# Designing a nanobody against a DUF2693 domain-containing protein

The target, a DUF2693 domain-containing protein from Rikenellaceae: MKRNDLQMIMRRAWTIARTTGKTFNICLVKAWSLYRLTQRMRAGVVRFAYEKADGTLRRAAGTLHEVAATIKGTGRPNDALTIRYYDVEADGWRSFKVENFVTVY

The starting nanobody, numbered sequentially along its chain: QVKLEESGGGLVQAGRSLRLSCAASEHAFGAALLGWFRQAPGKERESVAVIFVRFDLPSYADSVKGRFTISRDNAKKTLYLQMNSLKPEDTAVYYCAAIFLGEGVRFSWGQGTQVTVSS

The two are predicted to dock like this:
Amino acid sequence: MKRNDLQMIMRRAWTIARTTGKTFNICLVKAWSLYRLTQRMRAGVVRFAYEKADGTLRRAAGTLHEVAATIKGTGRPNDALTIRYYDVEADGWRSFKVENFVTVY
Amino acid sequence: QVKLEESGGGLVQAGRSLRLSCAASEHAFGAALLGWFRQAPGKERESVAVIFVRFDLPSYADSVKGRFTISRDNAKKTLYLQMNSLKPEDTAVYYCAAIFLGEGVRFSWGQGTQVTVSS
């Protein structure tokens, strides 16, 4: 794990805490899960769930594997507010706010 | 195996300083993060300051930035919290924590030390 990875984990934990008012313990658990999710998505497809903006649950199959060129076209690396992924079932890019993450399957 | 023991709490006037210490077992000091948390009566336990041990990288709650400093002594296996410009709002039980990152996140806690700031 690189220094920049740790800094992003901590920024996400504090972002979730500010947004939700939840304790840092809960926020760090979520930020760590998001870090692990993104590492696993760089290696393949991962199944996970998050809340959409309308409050409903989305179950996603997402990847960052072999999509690096399209990531450059998005212009948003190192975001503490959102997670971007390629949705293999929807065949397109999606994102969610870090505080809305629920779990990995 | 994980043991954490806080000390240095007490009664102090607002505007003054206090330094907390946490004696940590060797296993506890091998955690990914070490930190200070606090809990005021009737409130949830909140993070005050954490440090990522491998990179010596501190992070602070907004309410204490510029006033509190987390540090450690690897030889003594001791974590410190220097608390300057104390406010009555800083009154709480302060806990030392060791935080392990693996499949999930695991917290190990000390028993706490009371800090009371009078105005």

All structures and binding effects here are computed rather than measured, so they may be mistaken.

## CDR2 and CDR3 against the target's helices

Q: In the starting nanobody, the first parent, F55 rests against target K2, R3 and L6, and F107 against target N25 and L28. What does F55S/F107N do?

A: It is predicted to destabilize the complex severely. No reliable binding arrangement emerges. Trading two aromatic rings for small polar groups probably removes too much packing, though the two effects cannot be separated here.

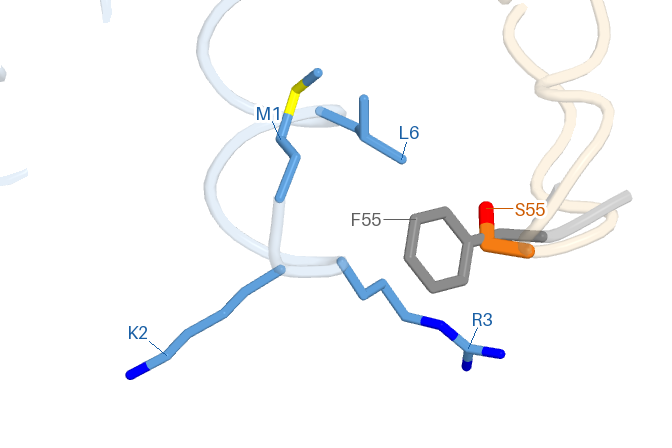
F55S near target M1, K2, R3 and L6, with the old side chain gray, the new one orange and target residues blue. The close-ups each come from a single predicted structure, whose polar contacts are dashed; the discussion ignores those that don't recur across predictions.

Q: Binder E103 forms a salt bridge with target R36, while V105 nestles against target L28, V29 and W32. How does E103Q/V105I fare?

A: It ranks far lower than the parent and cannot be placed on the target with confidence. The lost negative charge, the extra bulk at 105, or both could be responsible.

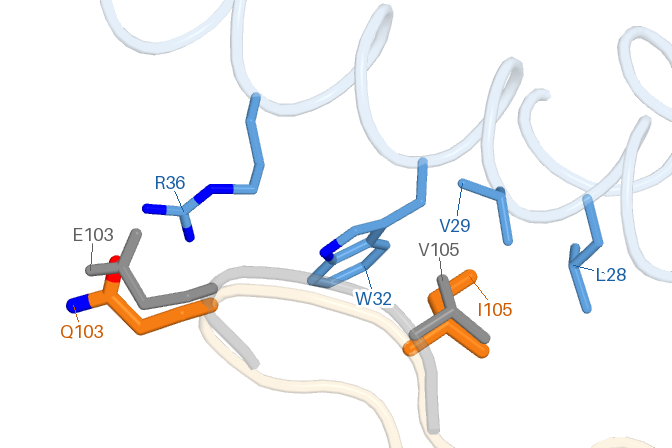
E103Q/V105I with target L28, V29, W32 and R36.

Q: What happens with F107V alone, which replaces the ring lying against target N25 and L28?

A: The mutation is expected to hurt badly, and the binding geometry becomes uncertain. Valine is still hydrophobic, so this position appears to need a large or flat side chain too.

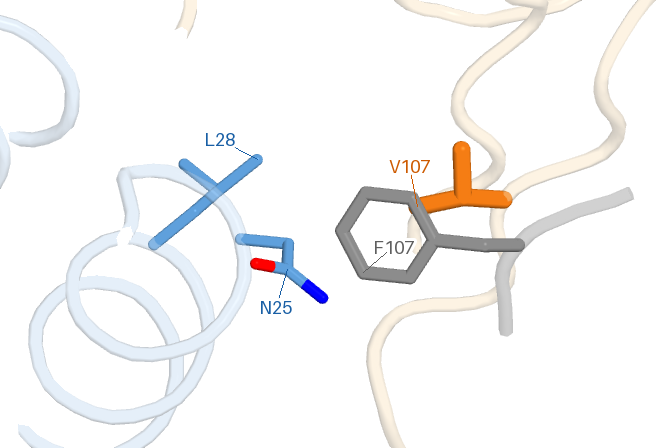
F107V beside target N25 and L28.

Q: F55Y adds a hydroxyl to the ring touching target K2, R3 and L6. Does it matter?

A: The variant ranks about level with the parent and is not kept. Tyrosine touches the same three residues, and its hydroxyl seems to add little here.

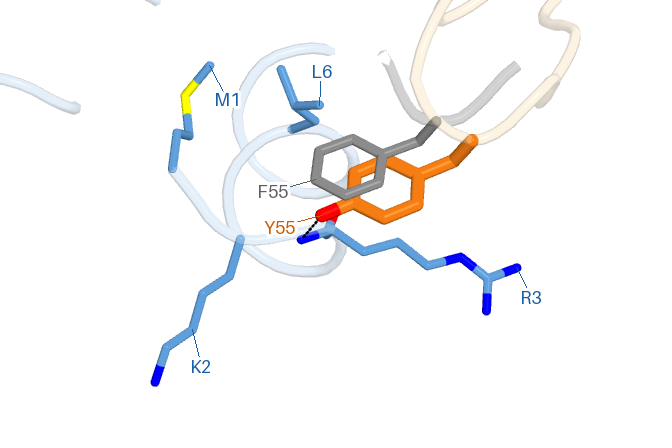
F55Y beside target M1, K2, R3 and L6.

Q: Binder R54 only grazes target M1. What is the effect of R54H?

A: It is expected to help, and the variant becomes the parent. H54 has no lasting target contact, binder F55 loses touch with target K2, and binder G102 loses its backbone hydrogen bond to target R36. The contacts do not explain the gain, though less positive charge near target K2 and R3 might contribute.

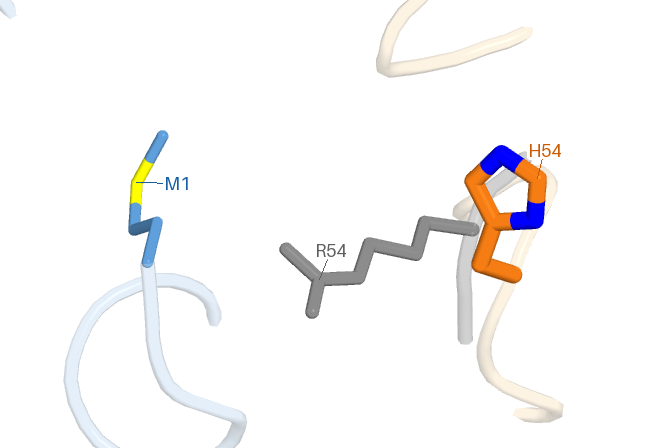
R54H with target M1.

## The hydrophobic surface from target L6 to W32

Q: Binder I99, in CDR3, leans on target L28. How does I99Y compare?

A: It ranks far lower, with no dependable model of the complex. A likely reason is that the longer, polar-tipped ring does not fit the space isoleucine fills.

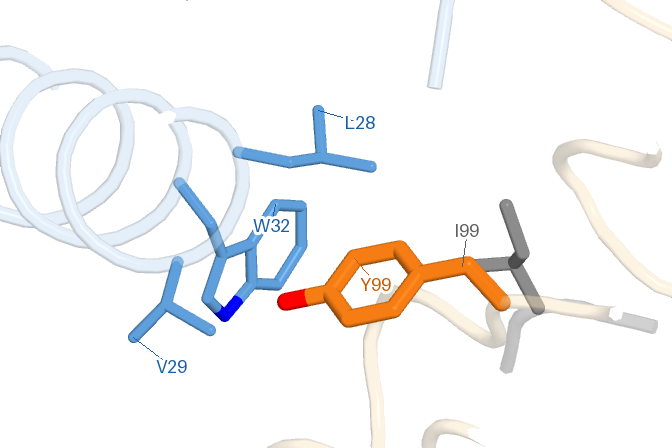
I99Y with target L28, V29 and W32.

Q: Binder F52 now touches target L6 and M10, and G104 brushes target W32. What follows from F52L/G104L?

A: The pair is expected to hurt. L52 keeps both contacts, while L104 finds no stable partner. Leucine may fit less well at 52, or CDR3 may need glycine's flexibility at 104.

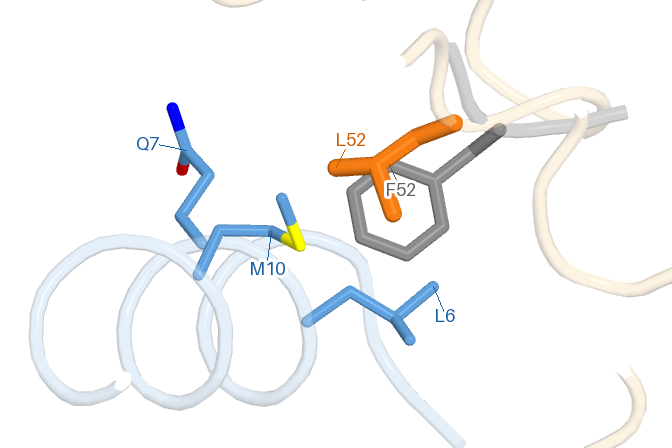
F52L with target L6, Q7 and M10.

Q: F52L/L101W changes the same ring beside target L6 and M10, plus the leucine against target W32. What is the result?

A: Strong destabilization of the complex is predicted, and no trustworthy placement is found. The drop exceeds that of the other F52L variant, which hints at crowding by tryptophan, but L101W is not tested alone.

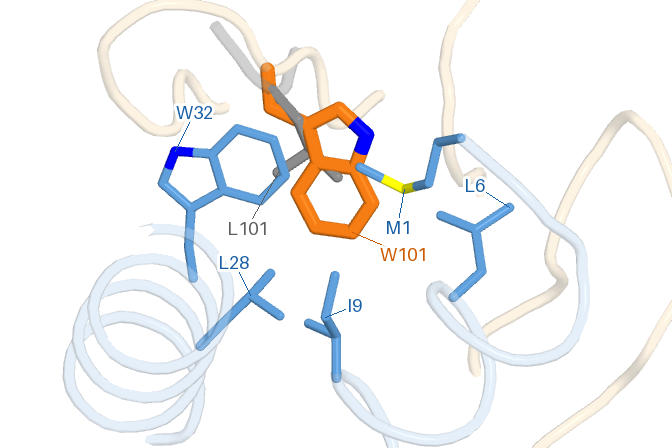
L101W among target M1, L6, I9, L28 and W32.

Q: V105I by itself adds one carbon to the side chain meeting target L28, V29 and W32. How does it rank?

A: Far lower. Isoleucine reaches the same three residues, so the contacts offer no explanation, but the niche may be too tight for it. This mutation could be enough to account for the E103Q/V105I result.

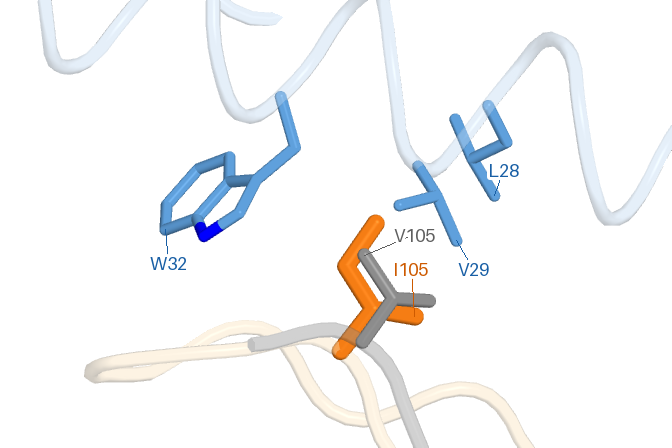
V105I against target L28, V29 and W32.

## CDR2 at the target's N-terminus, with neighboring CDR3

Q: Binder F52 lies against target L6 and M10, and F55 against target R3 and L6. What does F52I/F55Y do?

A: It is predicted to stabilize the complex, and both mutations join R54H in the parent. I52 adds a contact with target Q7, while Y55 regains target K2 and hydrogen bonds to the backbone of target R3. Binder L33 and S59 also gain packing against target L28 and W14, respectively. Since F55Y alone is neutral in the starting design, the benefit plausibly comes from isoleucine's branched shape or from the combination.

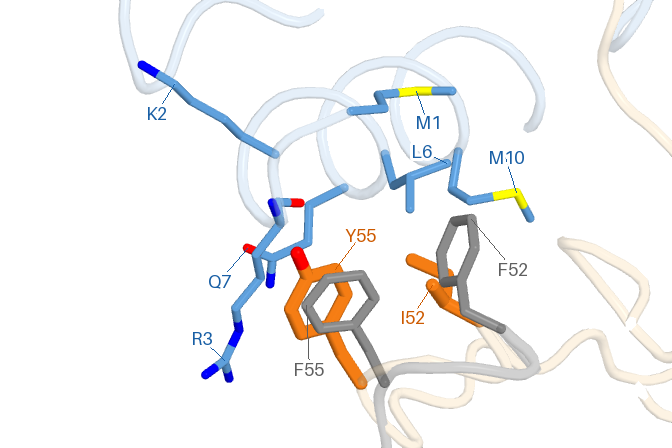
F52I/F55Y with target K2, R3, L6, Q7 and M10.

Q: Binder Y55 covers target K2, R3 and L6, and the backbone of G102 hydrogen bonds to target W32. What about Y55R/G102T?

A: Little change in binding is predicted, and the parent stays. R55 lies along target R3 and hydrogen bonds to target N4, T102 keeps the backbone bond, and binder L57 loses target R3. The new hydrogen bond may offset the lost packing and the repulsion between arginines.

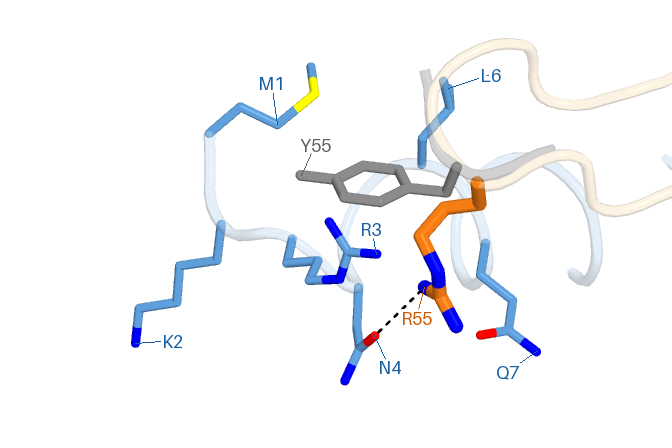
Y55R near target K2, R3, N4 and L6.

Q: Binder L57 contacts target R3 and Q7, and F107 contacts target N25 and L28. How does L57T/F107P fare?

A: It is expected to hurt greatly, and the nanobody's position is left unresolved. Proline removes the aromatic ring and constrains the backbone, a plausible cause given F107V, although L57T may contribute.

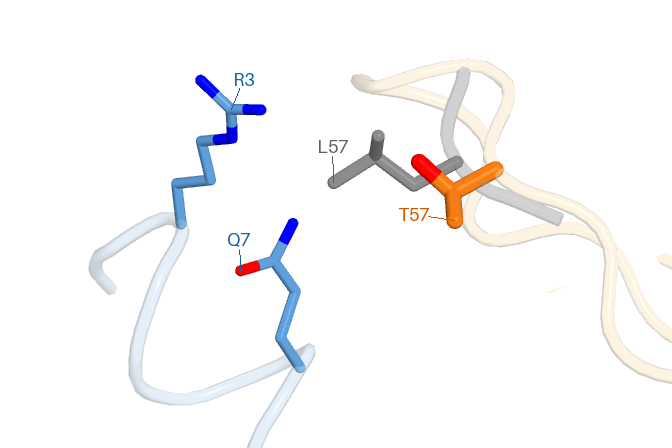
L57T beside target R3 and Q7.

## The CDRs around target M10 and L28

Q: Binder L33 spans target M10 and L28, while G102 bonds through its backbone to target W32. What does L33A/G102S do?

A: This variant ranks far lower. A33 scarcely reaches target M10, and S102 only skims target W32 and R36, without the hydrogen bond. Threonine at 102 keeps that bond in Y55R/G102T, so a cavity left by alanine is the likelier cause, though unproven.

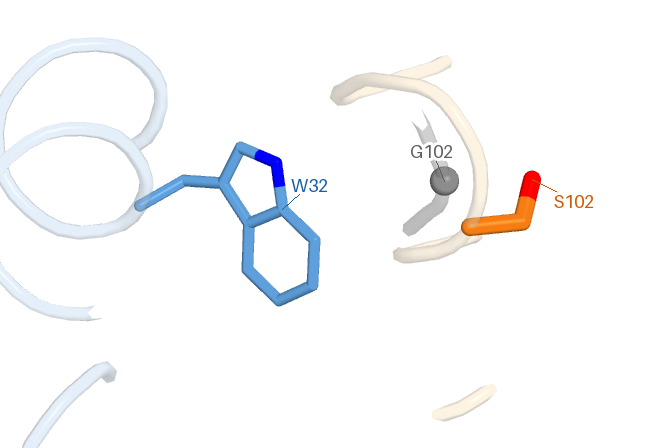
G102S beside target W32.

Q: Neither A32 nor R106 of the binder holds a consistent target contact. Does A32P/R106L change anything?

A: Yes, it is predicted to destabilize the complex. P32 lightly touches target L6, and L106 remains unengaged. Binder L33 loses target L28, and Y55 loses target K2 and L6, suggesting that altered loop shapes disturb nearby packing.

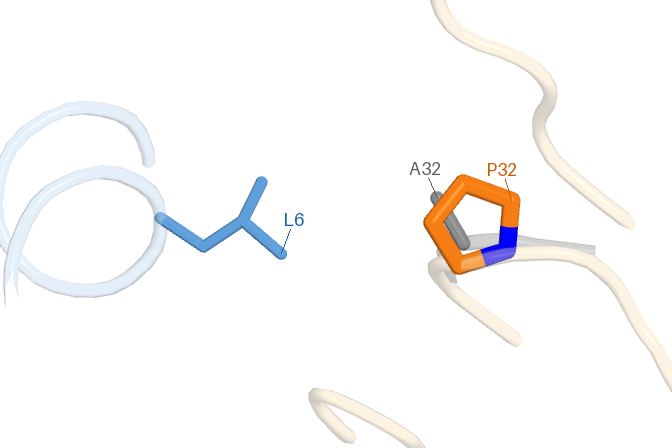
A32P near target L6.

Q: Binder I52 meets target L6, Q7 and M10, and S59 both touches and hydrogen bonds to target W14. How does I52V/S59N compare?

A: It ranks far lower. V52 retains only target L6, while N59 contacts target M10 and W14 without the hydrogen bond. Both the reduced packing and the missing bond could matter.

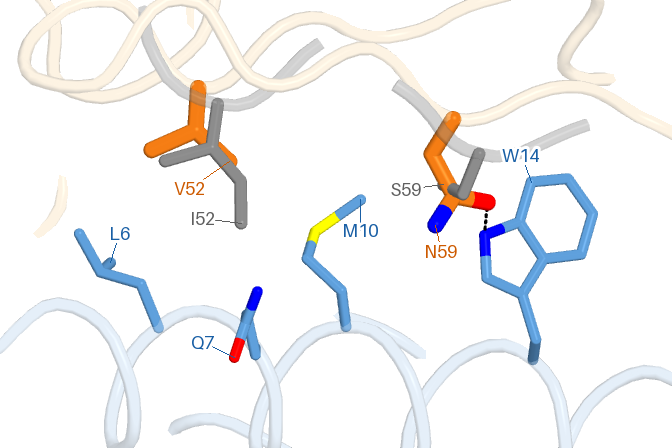
I52V/S59N with target L6, Q7, M10 and W14.

Q: Binder L33 sits against target M10 and L28, and L57 against target R3 and Q7. What follows from L33F/L57I?

A: The variant ranks higher and becomes the parent. F33 reaches target L6 and I9 as well as M10 and L28. I57 keeps leucine's partners, and binder I52 gives up target M10. The larger ring probably fills the hydrophobic space between the helices more fully, though its share of the gain is not isolated.

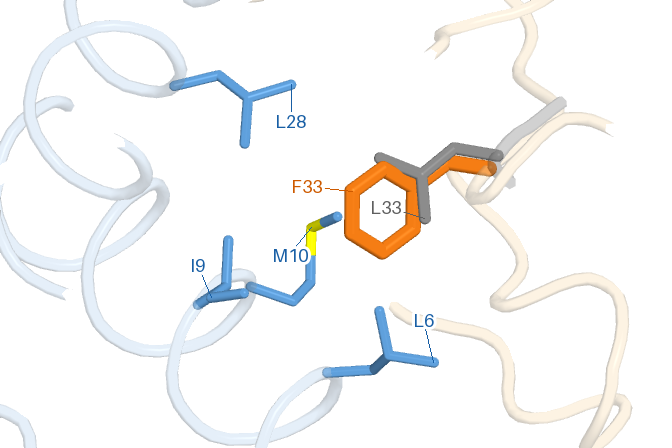
L33F among target L6, I9, M10 and L28.

Q: F107W enlarges the ring against target N25 and L28. What is the effect?

A: It is expected to be roughly neutral and is not carried forward. W107 preserves both contacts and adds a hydrogen bond to target N25. Together with the asparagine, valine and proline variants, this suggests that a broad aromatic face is what counts.

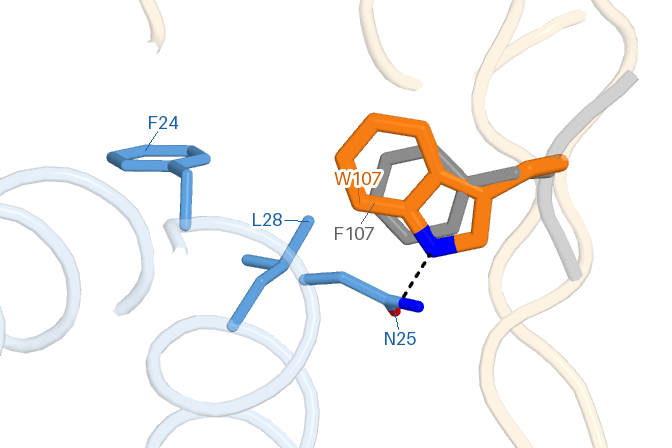
F107W with target F24, N25 and L28.

Q: Binder I52 touches target L6 and Q7, and E103 holds target R36 by a salt bridge and a backbone hydrogen bond. What does I52E/E103I do?

A: It is predicted to destabilize the complex sharply. E52 touches only target L6, and I103 keeps the backbone bond but cannot form the salt bridge. Binder F33 loses target L6, while Y55 loses target K2 and its bond to target R3. Placing a charge in a hydrophobic patch and removing a paired charge are both plausible costs.

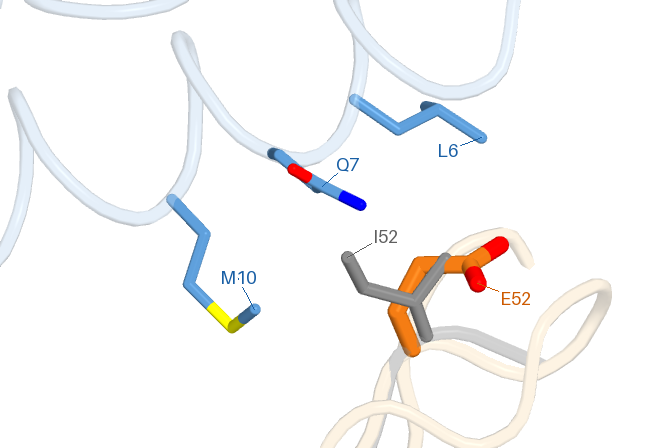
I52E beside target L6, Q7 and M10.

Q: Binder F33 contacts target L6, I9, M10 and L28, and I57 contacts target R3 and Q7. How does F33M/I57T fare?

A: It is expected to hurt. M33 keeps only target M10, and T57 makes just glancing contact with target R3, Q7 and M10. Binder I52 and S59 pick up target M10, apparently too little to replace the packing lost at 33 and 57.

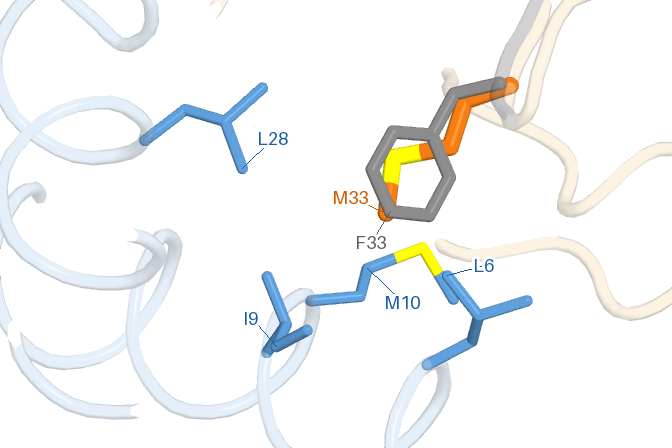
F33M among target L6, I9, M10 and L28.

## The whole interface

The best design carries L33F/F52I/R54H/F55Y/L57I. It ranks far higher than the start, and its interface is predicted with confidence.

Its sequence: QVKLEESGGGLVQAGRSLRLSCAASEHAFGAAFLGWFRQAPGKERESVAVIIVHYDIPSYADSVKGRFTISRDNAKKTLYLQMNSLKPEDTAVYYCAAIFLGEGVRFSWGQGTQVTVSS

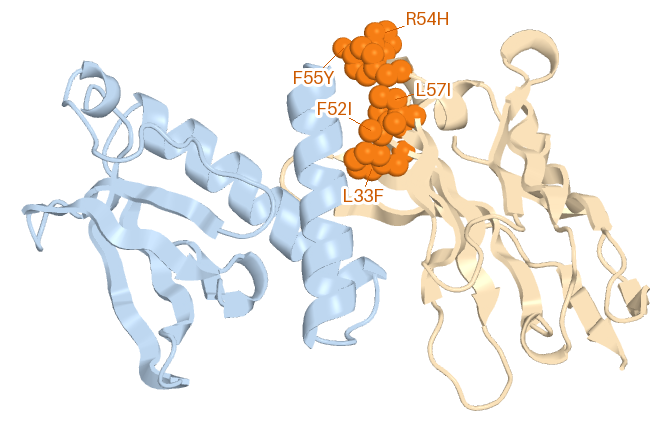
The final complex, with the target pale blue, the binder pale orange and side chains that differ from the start as orange spheres.

The predictions favor closely fitted hydrophobic side chains over target L6, I9, M10, L28, V29 and W32. In the binder's CDR1 and CDR2, that means phenylalanine at 33 and isoleucine at 52 and 57, each supported by paired mutations. Position 55 is more permissive, and histidine is preferred to arginine at 54. In CDR3, they favor keeping I99, L101 and V105, with phenylalanine or tryptophan at 107.

Around this core, the favored design keeps its polar links: binder S59 to target W14, D62 to target R18, E103 to target R36, and the backbone at 102 to target W32. The predictions argue most directly against extra bulk at 99 or 105 and loss of the ring at 107. With less certainty, they also discourage small side chains at 33 or 57, a charge at 52, tryptophan at 101 and proline at 32.